Mutations at the interface between an antibody Fv and the HicA toxin

The starting design is an antibody Fv that rests both variable domains against HicA, the toxin of a toxin-antitoxin system from Clostridia. All structures and effects on binding described here come from computational prediction, not laboratory measurement.

Target sequence: MGYTFTWDDIEKICRKLGMKKQGKTAVWKGVGPDGIKRTCVIHAKHKGNIGSGLAQKIATRELGFSSVEEMYNFLKAI

Starting design: VH: QVQLQQSGAELVKPGASVKLSCKASGYILDSRPFYWVKQRPGQGLEWIGEIRPKDGKTNFNEKFKSKATLTVDKSSSTAYMQLSSLTSEDSAVYYCTRYADYAYWGQGTLVTVSA VL: DIQMTQSPASLSVSVGETVTITCRASENIDNFVAWYQQKQGKSPQLLVYADDILADGVPSRFSGSGSGTQYSLKINSLQSEDFGSYYCQHLYKTPRTFGGGTKLEIK

Here is the predicted structure of the unmutated complex.
């Protein structure tokens, strides 16, 4: 009953933000939507939807969106 | 889709203050800062400062820290910059813009400081 | 504060030529670089961000590259609409300073 994301969605978001994958690791670094340097870990081999708690952490703690809703709207604007 | 509409040209006297506005229309992200940029005639771009709409946090180029005051009204999606103690050196076009990955620039506001 | 030294300050070239504009940062900026185009009398427009990502709608003849302190904007097969001024900007930290600009003129 909320916003849903796949890891492919998170990767699209990170690419649009201009974040860069660090070598062959799962780590992405760049500037978040709030202008602060951010790090996000993307588990690209996992399929299916990301759990709502993890999506919240990715959106607000890792990437710097104000909310999961803001991240969803950003994705849909891509 | 996102547009930044800036307030109209200003003709002001030295020593006065002016308050410029920048209204965002279309999709608004709470996280995205507004940036302000100065350009004197025939000169390059100078970054003045930024404000985050979510919490009003600001960062300035030290050159402008005592000159400019930044505010934002989230309900109207409008950012403001007040320039104080105006001199002829403040005569310029002032742009508002948003963060680079969706960077849209306002049309600019010409400020002319004339005795 | 990080200084951005942009060169050349001006360049006179013909349509169809290839142009490279460079920016040197006074310290490492980890590819946090944007490039802008400004036509006379108009607002700047984003060309490239995060060093090498083209903004939406920007022709593929534009490209950005670099690392560390050295960054470049390249324009292949220059078109008449490409004349104007170009600026780099770092977004590594505040203040987010611009380079001094490059005026690109028709030879």
């Amino acid at each position: 009953m909320g916003y849903t994301f796949t890891w492919d969605d998170i990767e699209k978001i990170c690419r649009k933000l201009g974040m860069k994958k660090q070598g062959k690791t799962a780590v992405w670094k760049g500037v978040g939507p709030d202008g602060i340097k951010r790090t996000c870990v993307i588990h690209a081999k996992h399929k299916g939807n990301i759990g709502s708690g993890l999506a919240q952490k990715i959106a607000t703690r890792e990437l710097g969106f104000s909310s999961v809703e803001e991240m969803y709207n950003f994705l849909k604007a891509i | 889709q996102v547009q930044l509409q800036q307030s109209g040209a200003e003709l002001v006297k030295p020593g006065a203050s002016v308050k410029l506005s920048c209204k965002a229309s279309g999709y608004i992200l709470d996280s995205r800062p507004f940036y302000w940029v100065k350009q004197r005639p025939g000169q390059g771009l100078e970054w003045i400062g930024e404000i985050r709409p979510k919490d009003g946090k600001t960062n300035f180029n030290e050159k402008f820290k005592s000159k400019a005051t930044l505010t934002v009204d989230k309900s109207s999606s409008t950012a403001y910059m007040q320039l104080s103690s105006l001199t002829s050196e403040d005569s310029a076009v002032y742009y508002c813009t948003r963060y680079a990955d969706y960077a849209y620039w306002g049309q600019g506001t010409l400020v002319t400081v004339s005795a | 504060d990080i200084q951005m030294t942009q060169s050349p300050a001006s360049l006179s070239v013909s349509v169809g030529e290839t142009v490279t504009i460079t920016c040197r940062a006074s310290e490492n900026i980890d590819n946090f670089v944007a490039w802008y185009q400004q036509k006379q009398g108009k607002s700047p427009q984003l060309l490239v961000y995060a060093d090498d990502i083209l903004a939406d709608g920007v022709p593929s003849r534009f490209s950005g590259s670099g690392s560390g302190t050295q960054y470049s904007l390249k324009i292949n097969s220059l078109q008449s609409e490409d004349f104007g001024s170009y600026y780099c900007q770092h977004l590594y930290k505040t203040p987010r300073t611009f380079g001094g600009g490059t005026k690109l003129e028709i030879k």

Binder residues carry the prefix H: (heavy) or L: (light), target residues carry none, and numbering is sequential along each chain. CDR-H1 lies against the helix bearing Glu70, Asn73 and Phe74, while CDR-H3 reaches Phe74, Val31 and Gly35. CDR-L1 and CDR-L3 meet the strands around Val31 and Lys37, and CDR-L2 covers Gly18 between salt bridges to Lys16 and Lys20. This Fv is the first working design, and each mutant is built on, and compared with, the working design of the moment.

1. L:I53L alters the CDR-L2 isoleucine that rests on Gly18. In silico, the mutation should lower affinity for the target, and it is dropped. The mutant cannot be placed with confidence, so contacts offer no explanation, though a beta-branched side chain may fit better over the glycine.

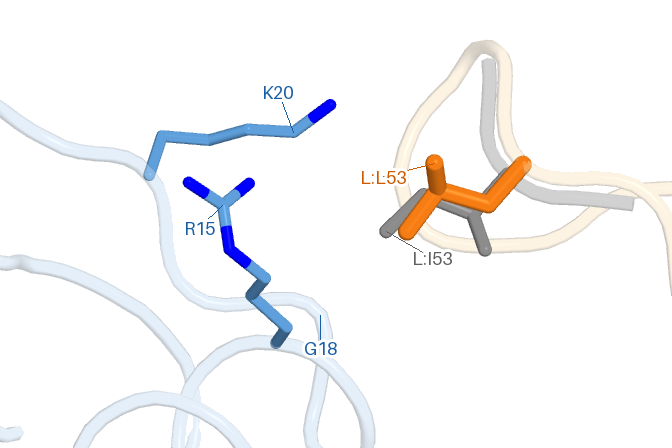
L:I53L overlaid on the earlier pose, with the old side chain in gray, the new one in orange and target residues Arg15, Gly18 and Lys20 in blue. Here and below, any dashes link polar atoms that lie close in one sampled model; the discussion ignores those that don't recur across predictions.

2. H:Y102R replaces the CDR-H3 tyrosine that packs against Phe74. Predicted engagement of the target wanes, and the tyrosine stays. No reliable pose emerges, but a flexible, charged side chain is plausibly a poor substitute for a ring beside Phe74.

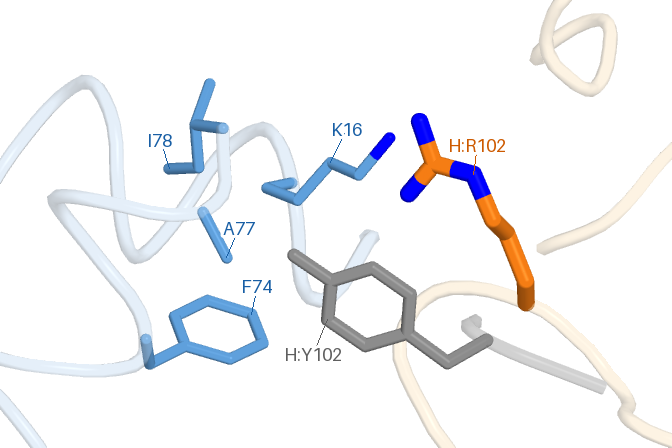
H:Y102R overlaid on the earlier pose, near Lys16, Phe74, Ala77 and Ile78.

3. H:Y99P/H:Y102F changes two CDR-H3 tyrosines, the first touching Val31 and Gly35, the second Phe74. Relative to the working design, computed binding deteriorates sharply, and the pair is discarded. The pose is uncertain. Proline, which restricts the loop backbone, is the more drastic change, although neither mutation is tested alone.

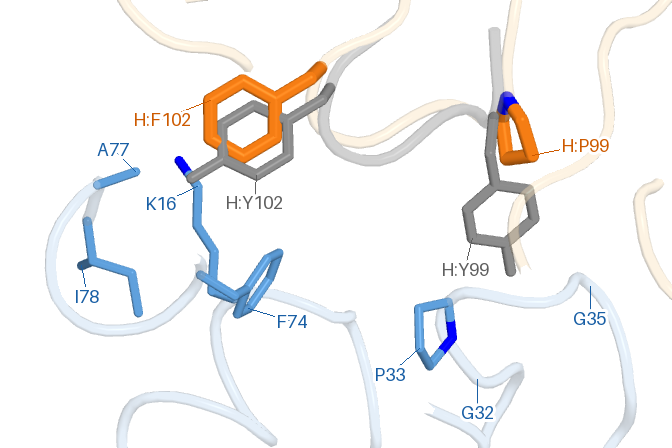
H:Y99P/H:Y102F overlaid on the earlier pose, near Pro33, Gly35 and Phe74.

4. H:Y102F/L:F32Y removes a hydroxyl from the ring on Phe74 and adds one to the CDR-L1 ring on Gly30, Val31 and Lys37. In silico, the pair should raise affinity, and this mutant becomes the working design. Both rings keep their partners, while H:Arg52 loses its salt bridge to Asp34, so the contacts do not explain the gain. The presence of H:Y102F here does suggest that proline is the liability in mutant 3.

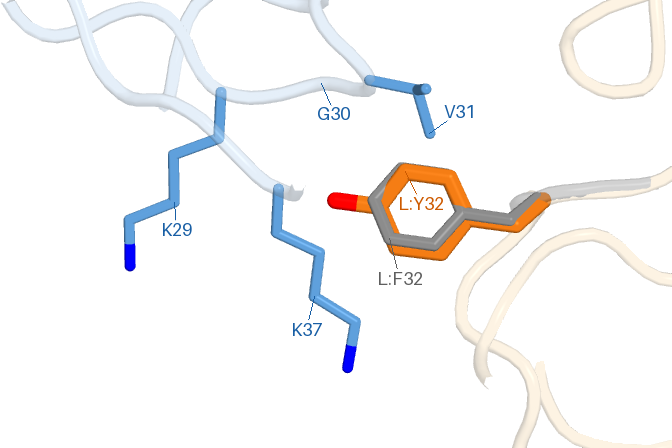
L:F32Y beside Lys29, Gly30, Val31 and Lys37.

5. H:D30T/H:R32S removes two charges from CDR-H1, where the aspartate now grazes Ser66 and Glu70 and the arginine leans on Pro33. Modelled engagement intensifies, and both mutations are carried forward. H:Thr30 makes a backbone hydrogen bond to Glu70, and H:Ser32 only brushes Pro33. H:Ile28 settles on Asn73 and H:Leu29 on Pro33 and Phe65, as H:Ser31 releases Pro33, Phe65 and Ser66. Less repulsion from Glu70 and less bulk may together let the loop seat its hydrophobic residues.

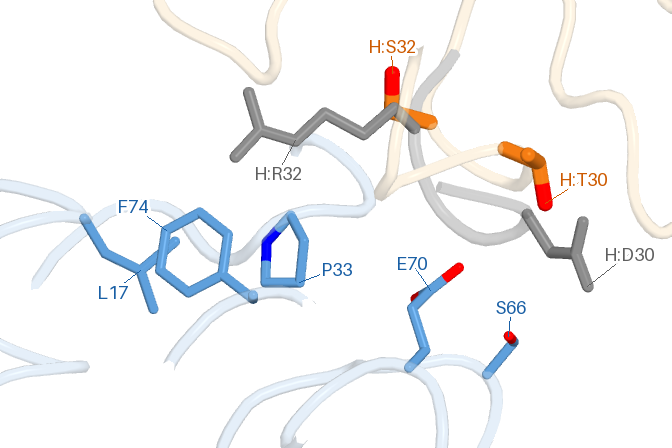
H:D30T/H:R32S with Pro33, Ser66, Glu70 and Phe74.

6. L:L91Y enlarges a CDR-L3 leucine that scarcely reaches Val31. Relative to the working design, predicted binding improves, and the mutation is kept. L:Tyr91 packs against Val31, as H:Ala100 now does too. Fuller burial of this valine probably outweighs the loss of H:Phe102 packing on Lys16 and of the hydrogen bond from L:Arg96 to the Gly35 backbone.

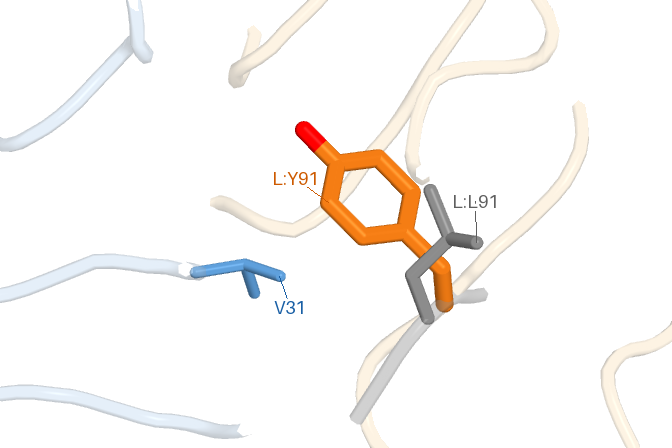
L:L91Y beside Val31.

7. H:Y99P/L:I53K replaces a tyrosine that by now has no stable contact, along with the isoleucine over Gly18. In silico, the pair should lower affinity, and it is set aside. H:Pro99 grazes Pro33, and L:Lys53 only skims Arg15 and Gly18. In CDR-H1, H:Tyr27 takes over Asn73 and Phe74 from H:Ile28, and H:Leu29 leaves Pro33. Lysine may suit the basic surroundings of Gly18 poorly, though proline could contribute.

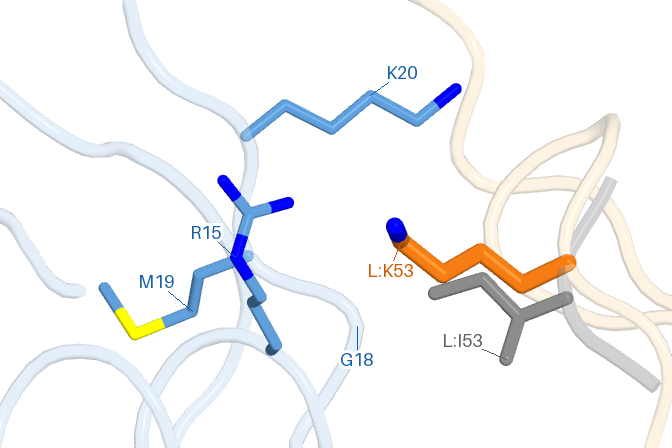
L:I53K with Arg15, Gly18, Met19 and Lys20.

8. H:I28T/L:D51A changes the isoleucine lying on Asn73 and Phe74 and a CDR-L2 aspartate with no lasting target contact. Computed engagement wanes, and neither mutation is kept. Neither new residue holds the target steadily. The cost could lie in lost helix packing or in an indirect effect on the shape of CDR-L2.

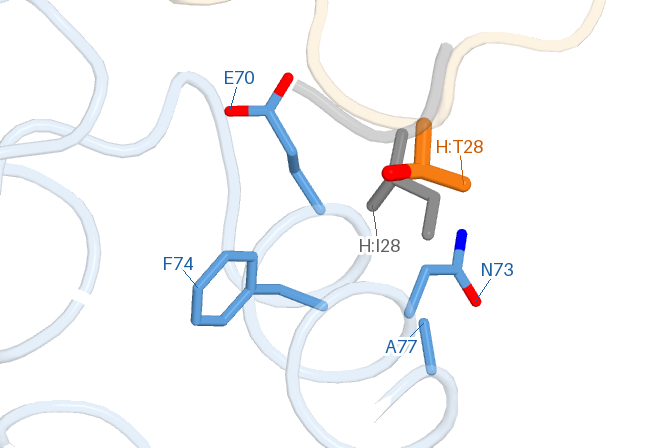
H:I28T with Glu70, Asn73, Phe74 and Ala77.

9. H:L29F/H:R52H alters the leucine nestled among Pro33, Phe65, Glu70 and Phe74, and a CDR-H2 arginine that brushes Asp34 and Ile36. Against the working design, predicted binding deteriorates greatly, and the mutant is dropped. It has no dependable pose. Phenylalanine may be too large for the leucine's niche, but a role for the histidine cannot be excluded.

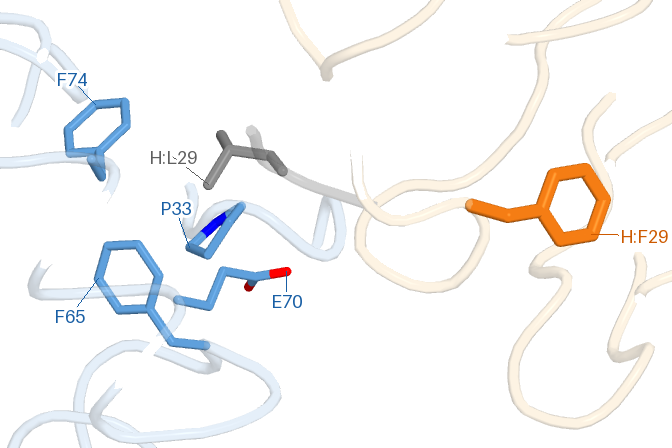
H:L29F overlaid on the earlier pose, among Pro33, Phe65, Glu70 and Phe74.

10. H:L29N/H:T30S changes the same leucine and the threonine whose backbone bonds to Glu70. In silico, the pair should lower affinity substantially, and the working design stands. Placement is again uncertain. Serine can offer the same backbone bond, so a polar amide in a largely hydrophobic niche is the likelier cause.

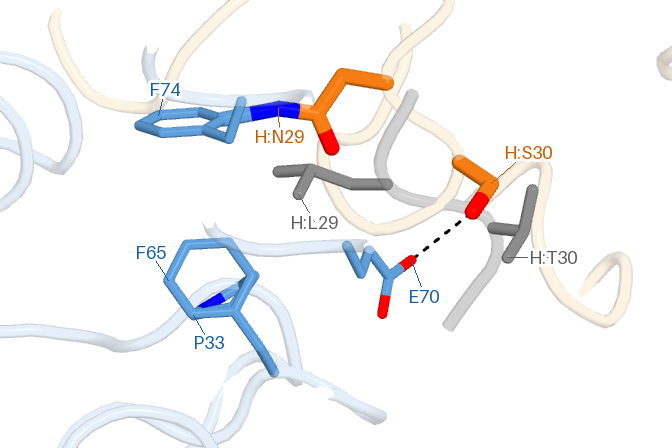
H:L29N/H:T30S with Pro33, Phe65, Glu70 and Phe74.

11. H:D101P replaces a CDR-H3 aspartate that has no regular partner on the target. Predicted engagement persists essentially unchanged, and the mutation is not adopted. The proline also stays clear of the target. H:Tyr99 gains Pro33 and L:Arg96 regains the Gly35 backbone, perhaps offsetting the departure of H:Ile28 from Phe74 and H:Ala100 from Val31.

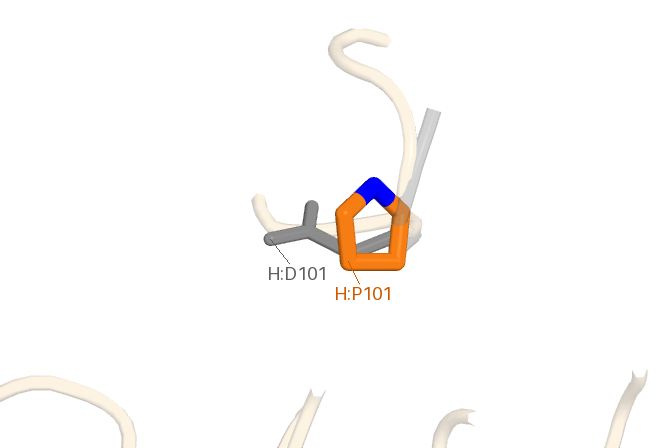
H:D101P, with no target residue near enough to be drawn.

12. H:I28E/H:S31D puts acids in place of the isoleucine on Asn73 and Phe74 and the serine hydrogen-bonded to Glu70. Relative to the working design, modelled binding deteriorates steeply, and the pair is rejected. No trustworthy pose is found. Repulsion from Glu70 is a reasonable inference, especially where a carboxylate replaces a hydrogen-bond donor, but the two effects are not separated.

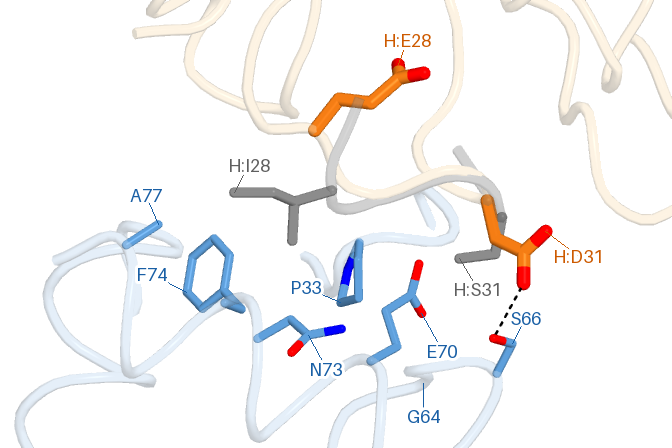
H:I28E/H:S31D with Pro33, Ser66, Glu70, Asn73 and Phe74.

13. H:I28T/L:Y92W changes that isoleucine again, with the CDR-L3 tyrosine that holds Lys37 by packing and a backbone hydrogen bond. In silico, the pair should not appreciably alter affinity, and it is not taken up. L:Trp92 preserves both interactions, suggesting that either ring can lie along the lysine. H:Thr28 disengages and H:Leu29 leaves Pro33, but H:Tyr27 reaches Asn73, H:Thr30 bonds to Ser66 and H:Ser31 meets Pro33, which may compensate.

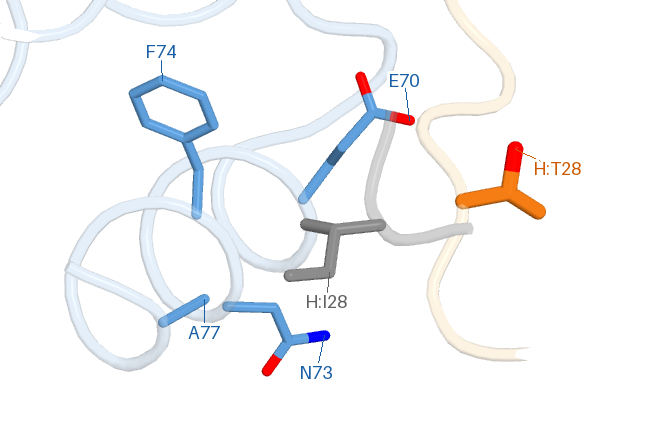
H:I28T near Glu70, Asn73, Phe74 and Ala77.

14. L:I53N/L:D56Y replaces the isoleucine on Gly18 and the aspartate paired with Lys16. Computed engagement wanes, and both residues stay as they are. L:Asn53 hydrogen-bonds to Lys20 and the Arg15 backbone, whereas L:Tyr56 finds no stable partner. CDR-H1 also shifts, taking H:Ile28 off the helix. The new bonds apparently do not repay the lost packing and salt bridge.

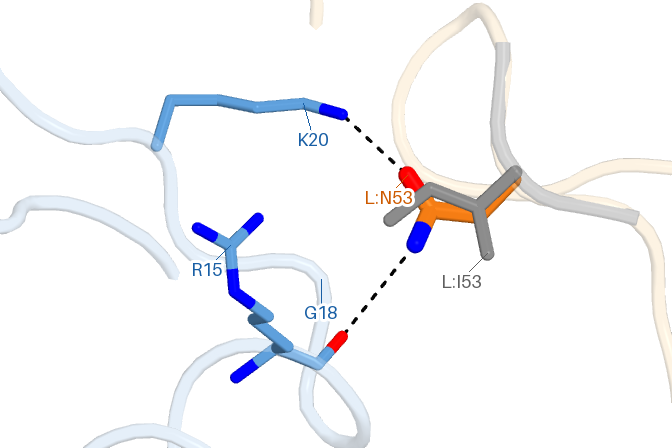
L:I53N with Arg15, Gly18 and Lys20.

15. L:I53K changes only the isoleucine over Gly18. Relative to the working design, predicted binding deteriorates, and isoleucine is retained. The lysine merely skims Arg15, and H:Ile28 and H:Leu29 lose packing as in mutant 7. This mutation thus carries a cost without the proline, probably because it uncovers Gly18 and brings positive charge to a basic patch.

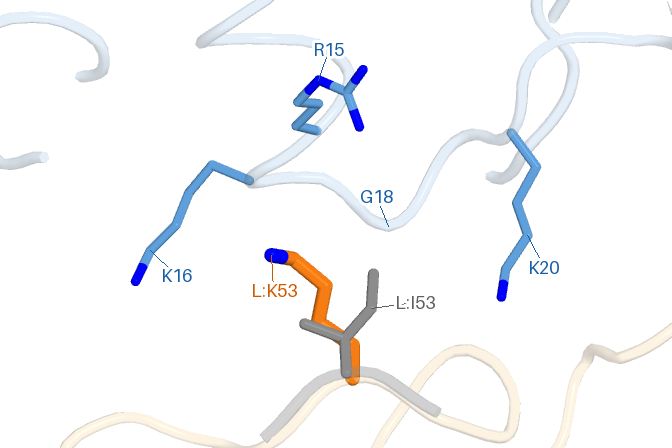
L:I53K with Arg15, Lys16, Gly18 and Lys20.

16. H:I28T changes only the isoleucine on Asn73 and Phe74. In silico, it should leave affinity about the same, and it is not adopted. The threonine has no steady contact and H:Leu29 leaves Pro33, but H:Tyr27 packs on Asn73 and bonds to the Phe74 backbone, while H:Thr30 bonds to Ser66. These neighbours seem to compensate, which implicates L:D51A, alone or in combination, in mutant 8 and suggests that L:Y92W is roughly neutral.

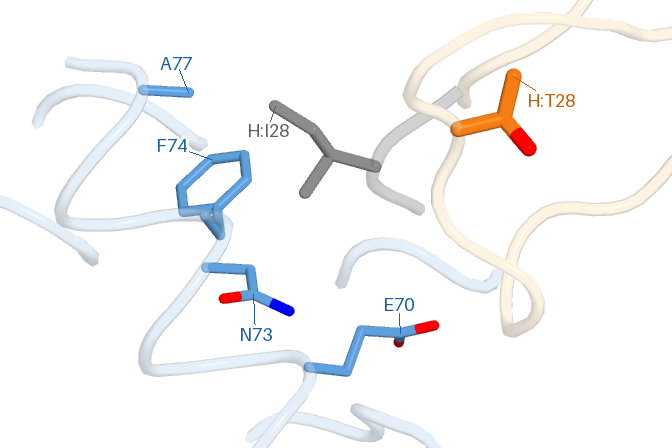
H:I28T beside Glu70, Asn73, Phe74 and Ala77.

The best design overall is mutant 6, which carries H:D30T/H:R32S/H:Y102F/L:F32Y/L:L91Y. It is predicted to bind far better than the starting design, and its interface is modelled with confidence.

Final design: VH: QVQLQQSGAELVKPGASVKLSCKASGYILTSSPFYWVKQRPGQGLEWIGEIRPKDGKTNFNEKFKSKATLTVDKSSSTAYMQLSSLTSEDSAVYYCTRYADFAYWGQGTLVTVSA VL: DIQMTQSPASLSVSVGETVTITCRASENIDNYVAWYQQKQGKSPQLLVYADDILADGVPSRFSGSGSGTQYSLKINSLQSEDFGSYYCQHYYKTPRTFGGGTKLEIK

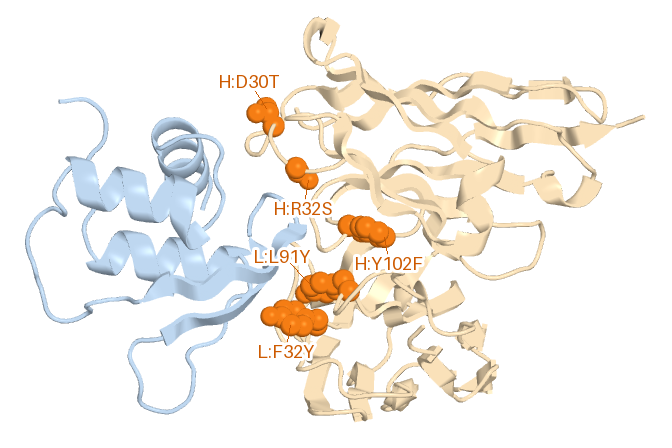
The final complex, with the target in pale blue, the binder in pale orange and the side chains that differ from the start as orange spheres.

Against this target, the predictions favor three areas of contact. The first is a CDR-H1 with H:Leu29 among Pro33, Phe65, Glu70 and Phe74, followed by small neutral residues, of which H:Thr30 and H:Ser31 hydrogen-bond to Glu70. H:Ile28 tolerates threonine. Acids in this loop, and bulky or polar replacements for H:Leu29, are best avoided, although that evidence comes from paired mutations.

The second is aromatic cover for Val31 and Lys37 from L:Tyr32, L:Tyr91 and L:Tyr92, with L:Tyr91 the only gain traced to a single mutation. The third is CDR-L2, where L:Ile53 lies on Gly18 while L:Asp52 and L:Asp56 pair with Lys20 and Lys16. Here the predictions prefer isoleucine to leucine or lysine and, less directly, support keeping L:Asp51 and L:Asp56. In the adjoining CDR-H3, they favor an aromatic ring over arginine at H:102 and give no support to proline at H:99.